Engineer: How does the starting design sit on its target, a putative pyridoxamine 5'-phosphate oxidase domain from Paracoccaceae?

Target: MPPSLVRFLSRPVMIILGSVDATARPEIARAVGASVDPQTGVIELVVSRWQWPATIANIGASGRIAATFSRPADYETYQIKGRATWREAGAADHEIARAYCRDMLAALMELGMAPGLIAHWQSDRDLVVISLTPDQVFIQTPGPMAGQRIGGTA

Starting minibinder: MRIFDLKNEEDIEDLVRFAASEVVGPYESSDDSKIAKLARKKLRKRSSNGVIFLMELFDILLEVVKELN

Co-folded model of the target and the binder:
Amino acid sequence: MPPSLVRFLSRPVMIILGSVDATARPEIARAVGASVDPQTGVIELVVSRWQWPATIANIGASGRIAATFSRPADYETYQIKGRATWREAGAADHEIARAYCRDMLAALMELGMAPGLIAHWQSDRDLVVISLTPDQVFIQTPGPMAGQRIGGTA
Amino acid sequence: MRIFDLKNEEDIEDLVRFAASEVVGPYESSDDSKIAKLARKKLRKRSSNGVIFLMELFDILLEVVKELN
């Protein structure tokens, strides 16, 4: 994982999760927290299973997700695909979600965005933590470079 | 802040590419064209709004997912 990407993921960025079920039907969801281990590159994503139950079920069945991380100020965007597992959230994970939601809301308000625009996807009910082990990274910033893979096929 | 103009075809195509990659997600699905067609249709129906923010695209993506399912 490049250090610049670790720094990008450490900021309050918008997070969209993509998954499919056993019949390849797609689902999307939002995460309400993220952290990255700079040593292993594993990304932990805090997600409301109450709000996104199909996404959590898909991870249990397929073991894979795509996570898209977008900076709200300029829409610099990366998509990270990989293996995924999940676990119940503990007290520390709830703190990560609270800090993320607070920091994201503050960042969007500083950009002039209405708080209500994001309120309906920031649930903290029945939190779980997805552990994403990256195996592919793509630039997805809207524009001509979208879809370009970083670091080749490895 | 980057904003997208729904009367600009390049902006629509950039948003369609973004939406398709989001819905397909972890898999290389043969359904990319269906997702792209649905997303384009929904974006064009909103062209009278003029501009769109990325967070508004998420609601459009939810509509696309519901139509595919």

Analyst: Binder helix 1 lies against the target's T68, T77 and P142, and the following loop reaches target S19 and V20. Helix 3 covers a largely hydrophobic target surface including M14, I28 and W121. All structures and binding effects here are computed, not measured.

Engineer: Take V24L, P26D and N69I. Binder V24 has no steady contact, binder P26 touches target G18, S19 and A66, and N69 touches target R25 and hydrogen-bonds to the target's P26 backbone. Would this mutant be preferred?

Analyst: No, the starting design is predicted to bind better. The mutant has no reliable pose, so contacts cannot explain the loss.

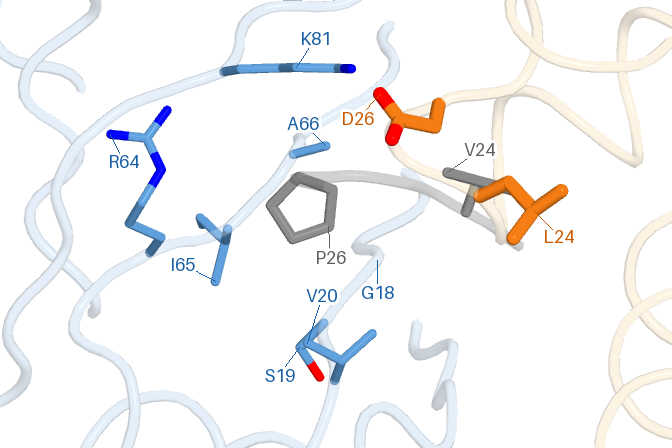
P26D and V24L, overlaid on the earlier pose near target G18, S19 and A66, with old side chains gray, new ones orange and target residues blue. In every panel, a dashed line is a polar contact in that particular model; some don't hold up in repeat predictions, and the text doesn't count them.

Engineer: Binder M55 rests against target M14, I118 and W121. Is M55E worse?

Analyst: No, it is predicted to bind far better and becomes the current lead. The glutamate keeps the I118 contact and forms a salt bridge with target R30, probably supplying a charge partner in otherwise greasy surroundings.

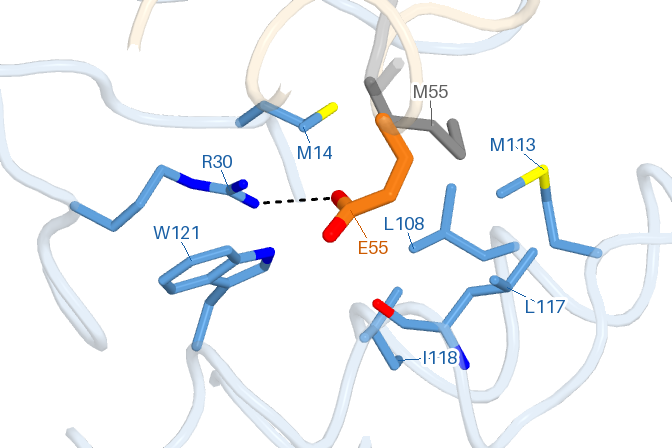
M55E with target M14, R30, I118 and W121.

Engineer: Can R2H, D14S and F58M out-bind the current lead? Binder R2 touches target D74, D14 touches target P142, and F58 nestles among target I16, I28, A29, R30, W52 and W121.

Analyst: No, the mutant falls far short in the predictions. H2 and S14 only graze the target, and M58 keeps just I16 while adding M14. Thinner packing may be responsible, but no mutation is isolated.

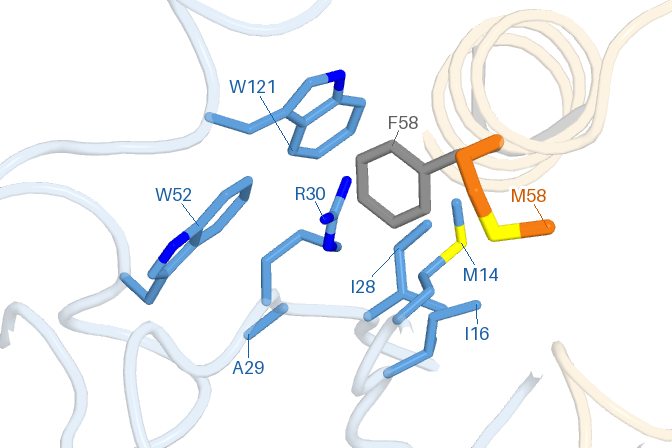
F58M with target M14, I16, I28 and W52.

Engineer: Binder E55 pairs with target R30 and touches I118. Would E55L be preferred?

Analyst: No, the current lead is predicted to bind far better. Leucine meets target M14, L117 and I118 but loses the salt bridge, suggesting that hydrophobic contact cannot replace the charge.

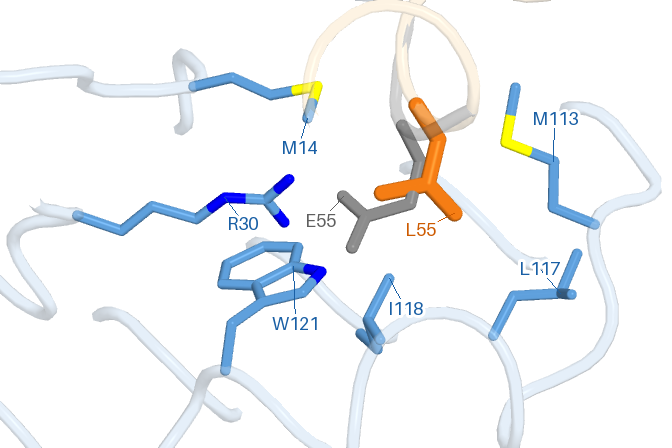
E55L with target M14, R30, L117 and I118.

Engineer: Binder E22 hydrogen-bonds to target T68, Y27 touches target V20, and L54 lies against target M14, S70, P72 and Y75. Is the E22V, Y27Q, L54A mutant worse?

Analyst: No, it is predicted to be far better, and the current lead takes all three. V22 packs against target I16 and T68, Q27 still meets V20, and A54 retains P72 and a backbone hydrogen bond to Y75. Valine may suit that partly nonpolar strand surface better than a charge, though the credit cannot be divided.

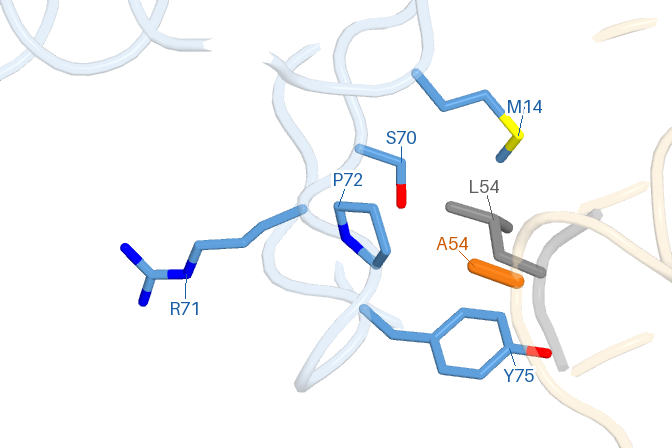
L54A with target M14, S70, P72 and Y75.

Engineer: Can P26Q, E55F and D59V out-bind it? Binder P26 touches target S19, R64 and I65, E55 pairs with target R30, and D59 hydrogen-bonds to target W121.

Analyst: No, the mutant is predicted to fall short. Q26 hydrogen-bonds to target R64, but F55 shifts to target M113 and L117, and V59 hardly reaches W121. The missing salt bridge is one plausible cause.

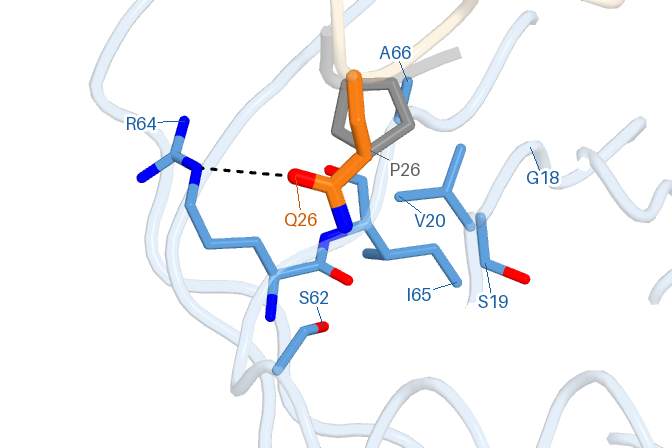
P26Q with target S19, R64 and I65.

Engineer: Binder D14 touches target P142, Q27 touches target V20, and F53 meets target M113 and, through its backbone, Y75. Would D14E, Q27R and F53K be preferred?

Analyst: No, neither design is predicted to bind better. The side-chain contacts persist, and R27 adds hydrogen bonds to target A24 and K81, while K53 loses the Y75 bond. These changes may offset each other.

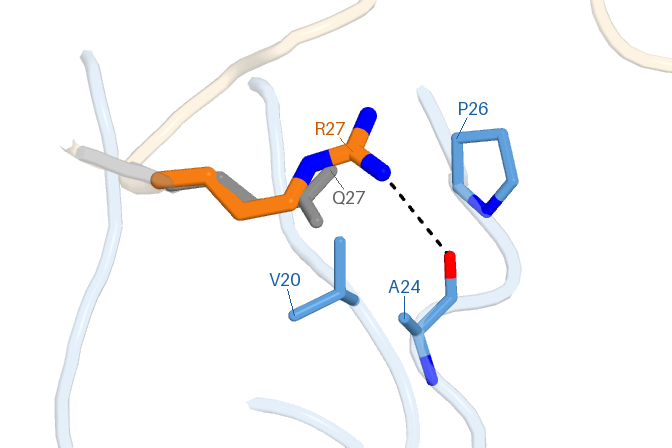
Q27R with target V20, A24 and P26.

Engineer: Is M1Q, L15P, D59N worse? Binder M1 touches target L111, L15 touches target Y75, and D59 bonds to target W121.

Analyst: Yes, far worse by prediction. Q1 only brushes the target, P15 has no steady contact, and N59 bonds to target H120 instead. Proline may disrupt helix 1, though it is not isolated.

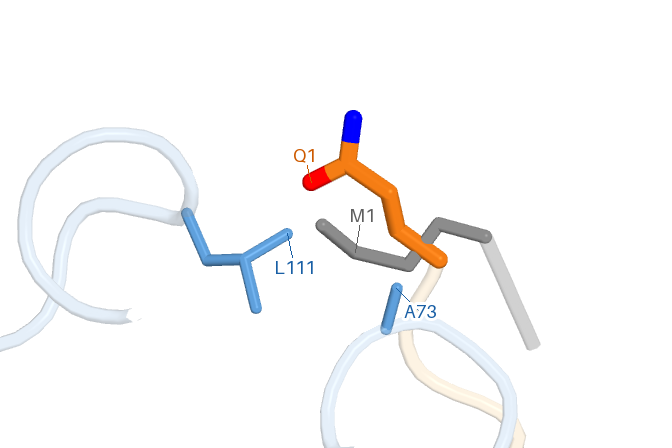
M1Q with target A73 and L111.

Engineer: Binder F58 fills the pocket around target I16, I28, W52 and W121. Can F58I out-bind the current lead?

Analyst: No, the prediction is a tie. Isoleucine touches target M14, I16 and R30, so an aromatic ring appears dispensable.

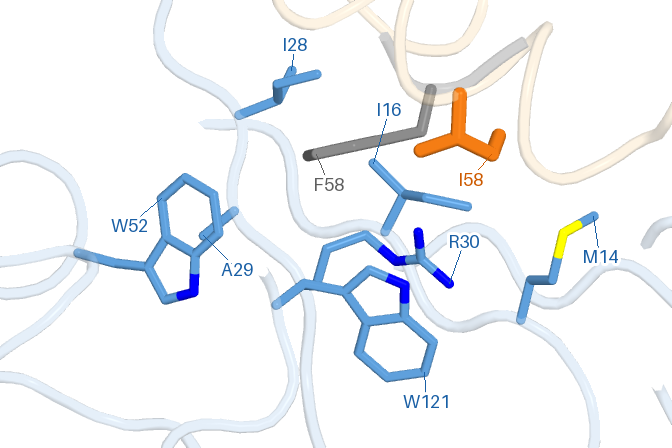
F58I with target M14, I16, R30 and W52.

Engineer: Would F53K alone be preferred, given binder F53's contacts with target M113 and Y75?

Analyst: No, neither is predicted to bind better. Lysine loses the backbone bond but still meets M113, perhaps through its aliphatic stem.

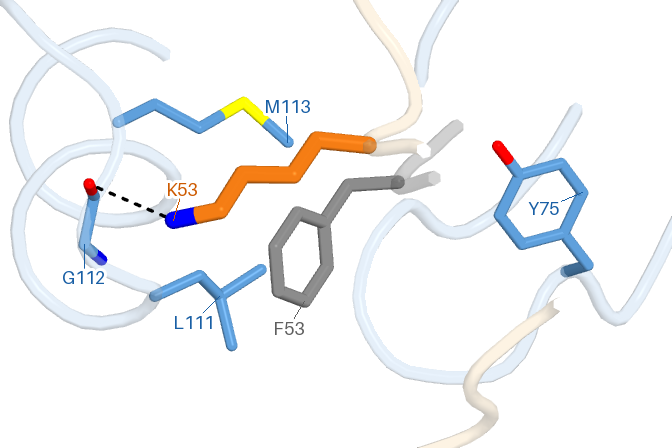
F53K with target Y75 and M113.

Engineer: Binder F4, in the opening loop, touches target Y75 and P142. Is F4L worse?

Analyst: No, it is predicted to bind better and joins the current lead. Leucine keeps both partners, and binder L57 now reaches Y75. The smaller side chain may let neighbours settle around that tyrosine, although the contacts explain little.

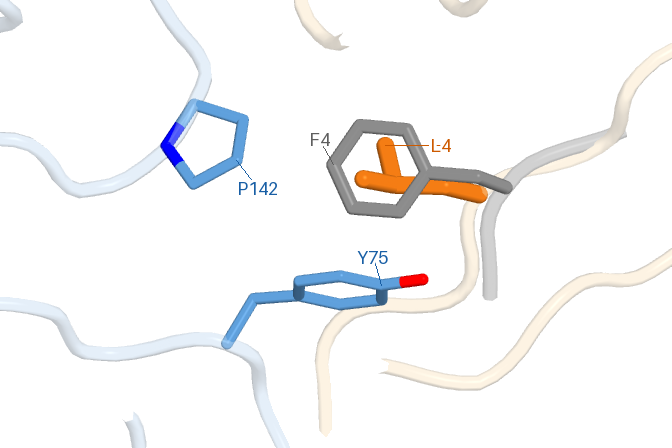
F4L with target Y75 and P142.

Engineer: Binder E55 now touches target M14, M104, L108 and I118 while pairing with R30. Can E55R out-bind the current lead?

Analyst: No, it is predicted to fall short. Arginine touches target L117 and I118 without the salt bridge, and R30 probably disfavors another positive charge.

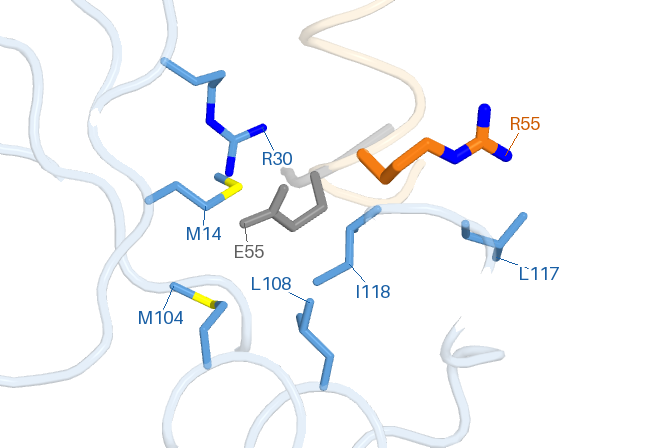
E55R with target R30, L117 and I118.

Engineer: Would F58W be preferred in the target's I16, I28, W52 and W121 pocket, where binder F58 sits?

Analyst: No, they are level in the predictions. Tryptophan keeps the pocket contacts except W121, so extra bulk seems tolerated but unrewarded.

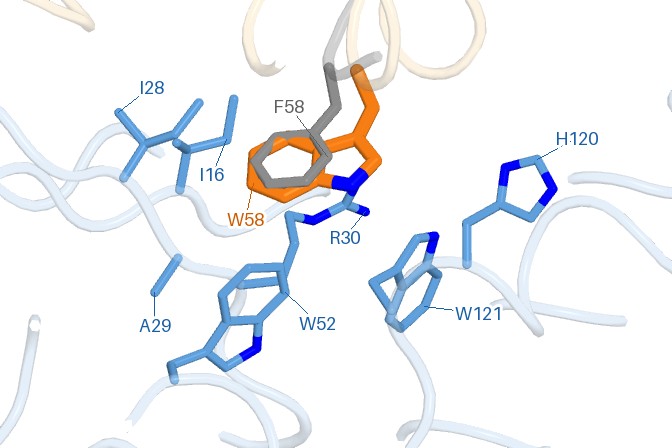
F58W with target I16, I28, W52 and W121.

Engineer: Binder R17 touches target A146, S21 meets target Q79 and Q140, and L62 lies against target I28, W52 and W121. Is R17K, S21A, L62K worse?

Analyst: No, it is predicted to be equivalent. K17 adds a hydrogen bond to A146, and A21 keeps both partners. K62 trades W121 for a salt bridge with target E27, so a new charge pair need not bring a gain.

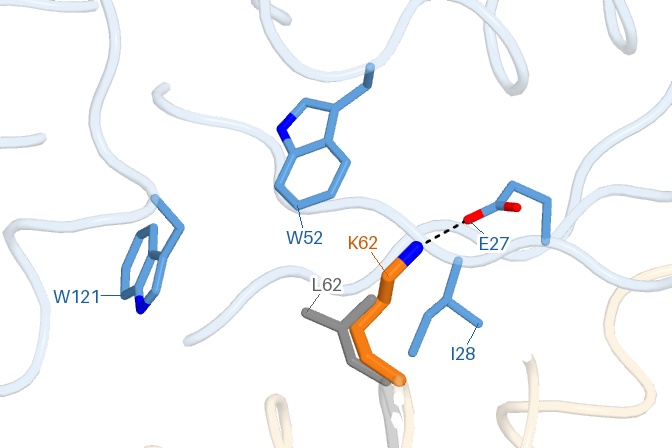
L62K with target E27, I28, W52 and W121.

Engineer: Can L62M out-bind the current lead, replacing that same binder leucine against target I28, W52 and W121?

Analyst: No, it ties in the predictions. Methionine retains I28 and W52, which apparently suffices.

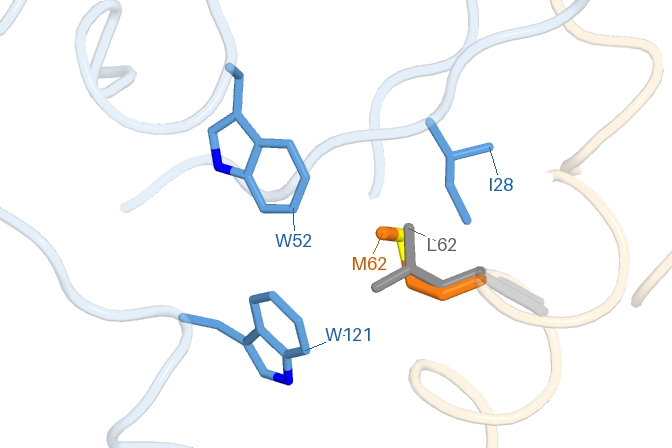
L62M with target I28, W52 and W121.

Engineer: Binder R17 touches target A146, binder P26 touches target S19, R64 and I65, and I52 makes a backbone bond to target Y75. Would R17A, P26K and I52A be preferred?

Analyst: No, the current lead is predicted to bind far better. A17 loses steady contact, A52 scarcely meets Y75, and K26 bonds to the target's G147 backbone instead. Losing proline may reshape the loop, but any of these mutations could contribute.

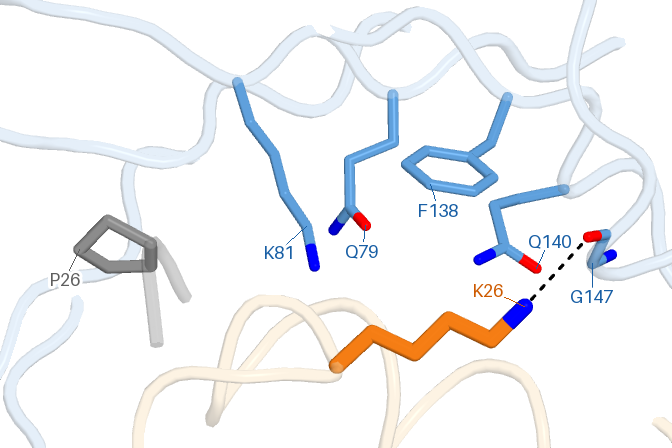
P26K, with the old binder overlaid on the new pose, near target K81, Q140 and G147.

Engineer: Binder A54 touches target Y75 and bonds to it through the backbone. Is A54V worse?

Analyst: No, it is predicted to be equivalent. Valine keeps the bond and adds target M14, S70 and P72, apparently without benefit.

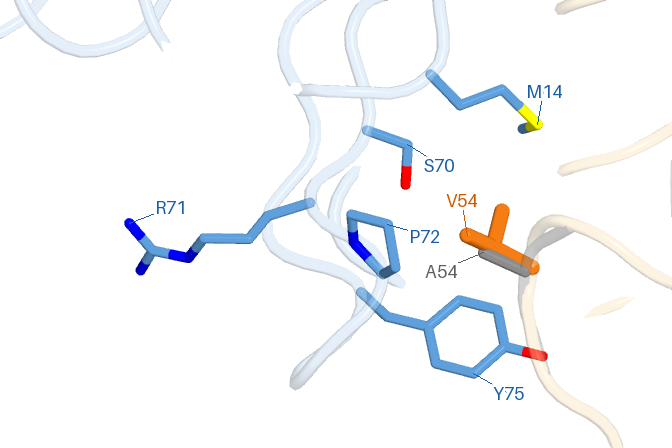
A54V with target M14, S70, P72 and Y75.

Engineer: Can A54L, restoring the binder's original leucine beside target Y75, out-bind the current lead?

Analyst: No, another predicted tie, with the same contacts as valine. This suggests that the earlier gain owed more to E22V or Y27Q than to L54A.

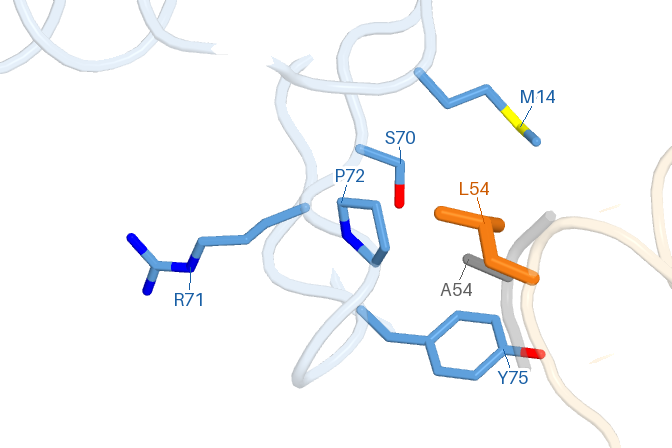
A54L with target M14, S70, P72 and Y75.

Engineer: Binder V24 only skims target V20. Would V24L alone be preferred?

Analyst: No, neither is predicted to bind better. Leucine is just as peripheral, which hints that P26D or N69I drove the first mutant's loss, although the background differs.

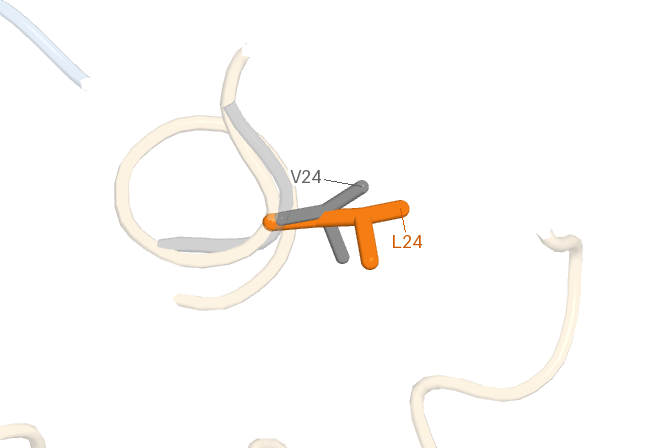
V24L, with no target residue close enough to draw.

Engineer: Which design is best overall?

Analyst: The one carrying F4L, E22V, Y27Q, L54A and M55E. It has a confidently modelled interface and is predicted to bind far better than the start.

Final minibinder: MRILDLKNEEDIEDLVRFAASVVVGPQESSDDSKIAKLARKKLRKRSSNGVIFAEELFDILLEVVKELN

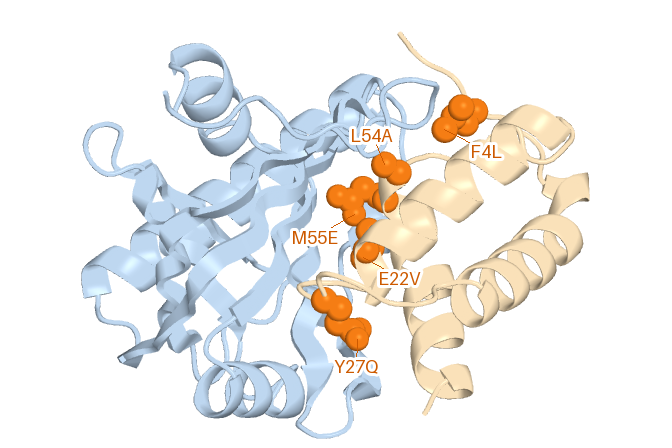
The final complex, with the target pale blue, the binder pale orange and side chains changed from the start as orange spheres.

Engineer: What does this target want from a binder?

Analyst: Most clearly, the predictions favor glutamate at binder position 55, paired with target R30; methionine, leucine and arginine all fare worse. They favor leucine over phenylalanine at binder 4, against target Y75 and P142, and valine at 22 together with glutamine at 27. Binder 58 packs near target I16, accepting phenylalanine, isoleucine or tryptophan, while 62 covers target I28 and W52 with leucine or methionine. Binder 54 keeps its backbone bond to Y75 with alanine, valine or leucine, and 24 and 53 tolerate the changes tried.

The predictions also lean toward keeping binder L15, P26 and D59, since every mutant replacing them loses ground, though always alongside other mutations. Avoid giving up the R30 salt bridge, be wary of proline inside helix 1, and do not expect added bulk or contacts alone to improve predicted binding.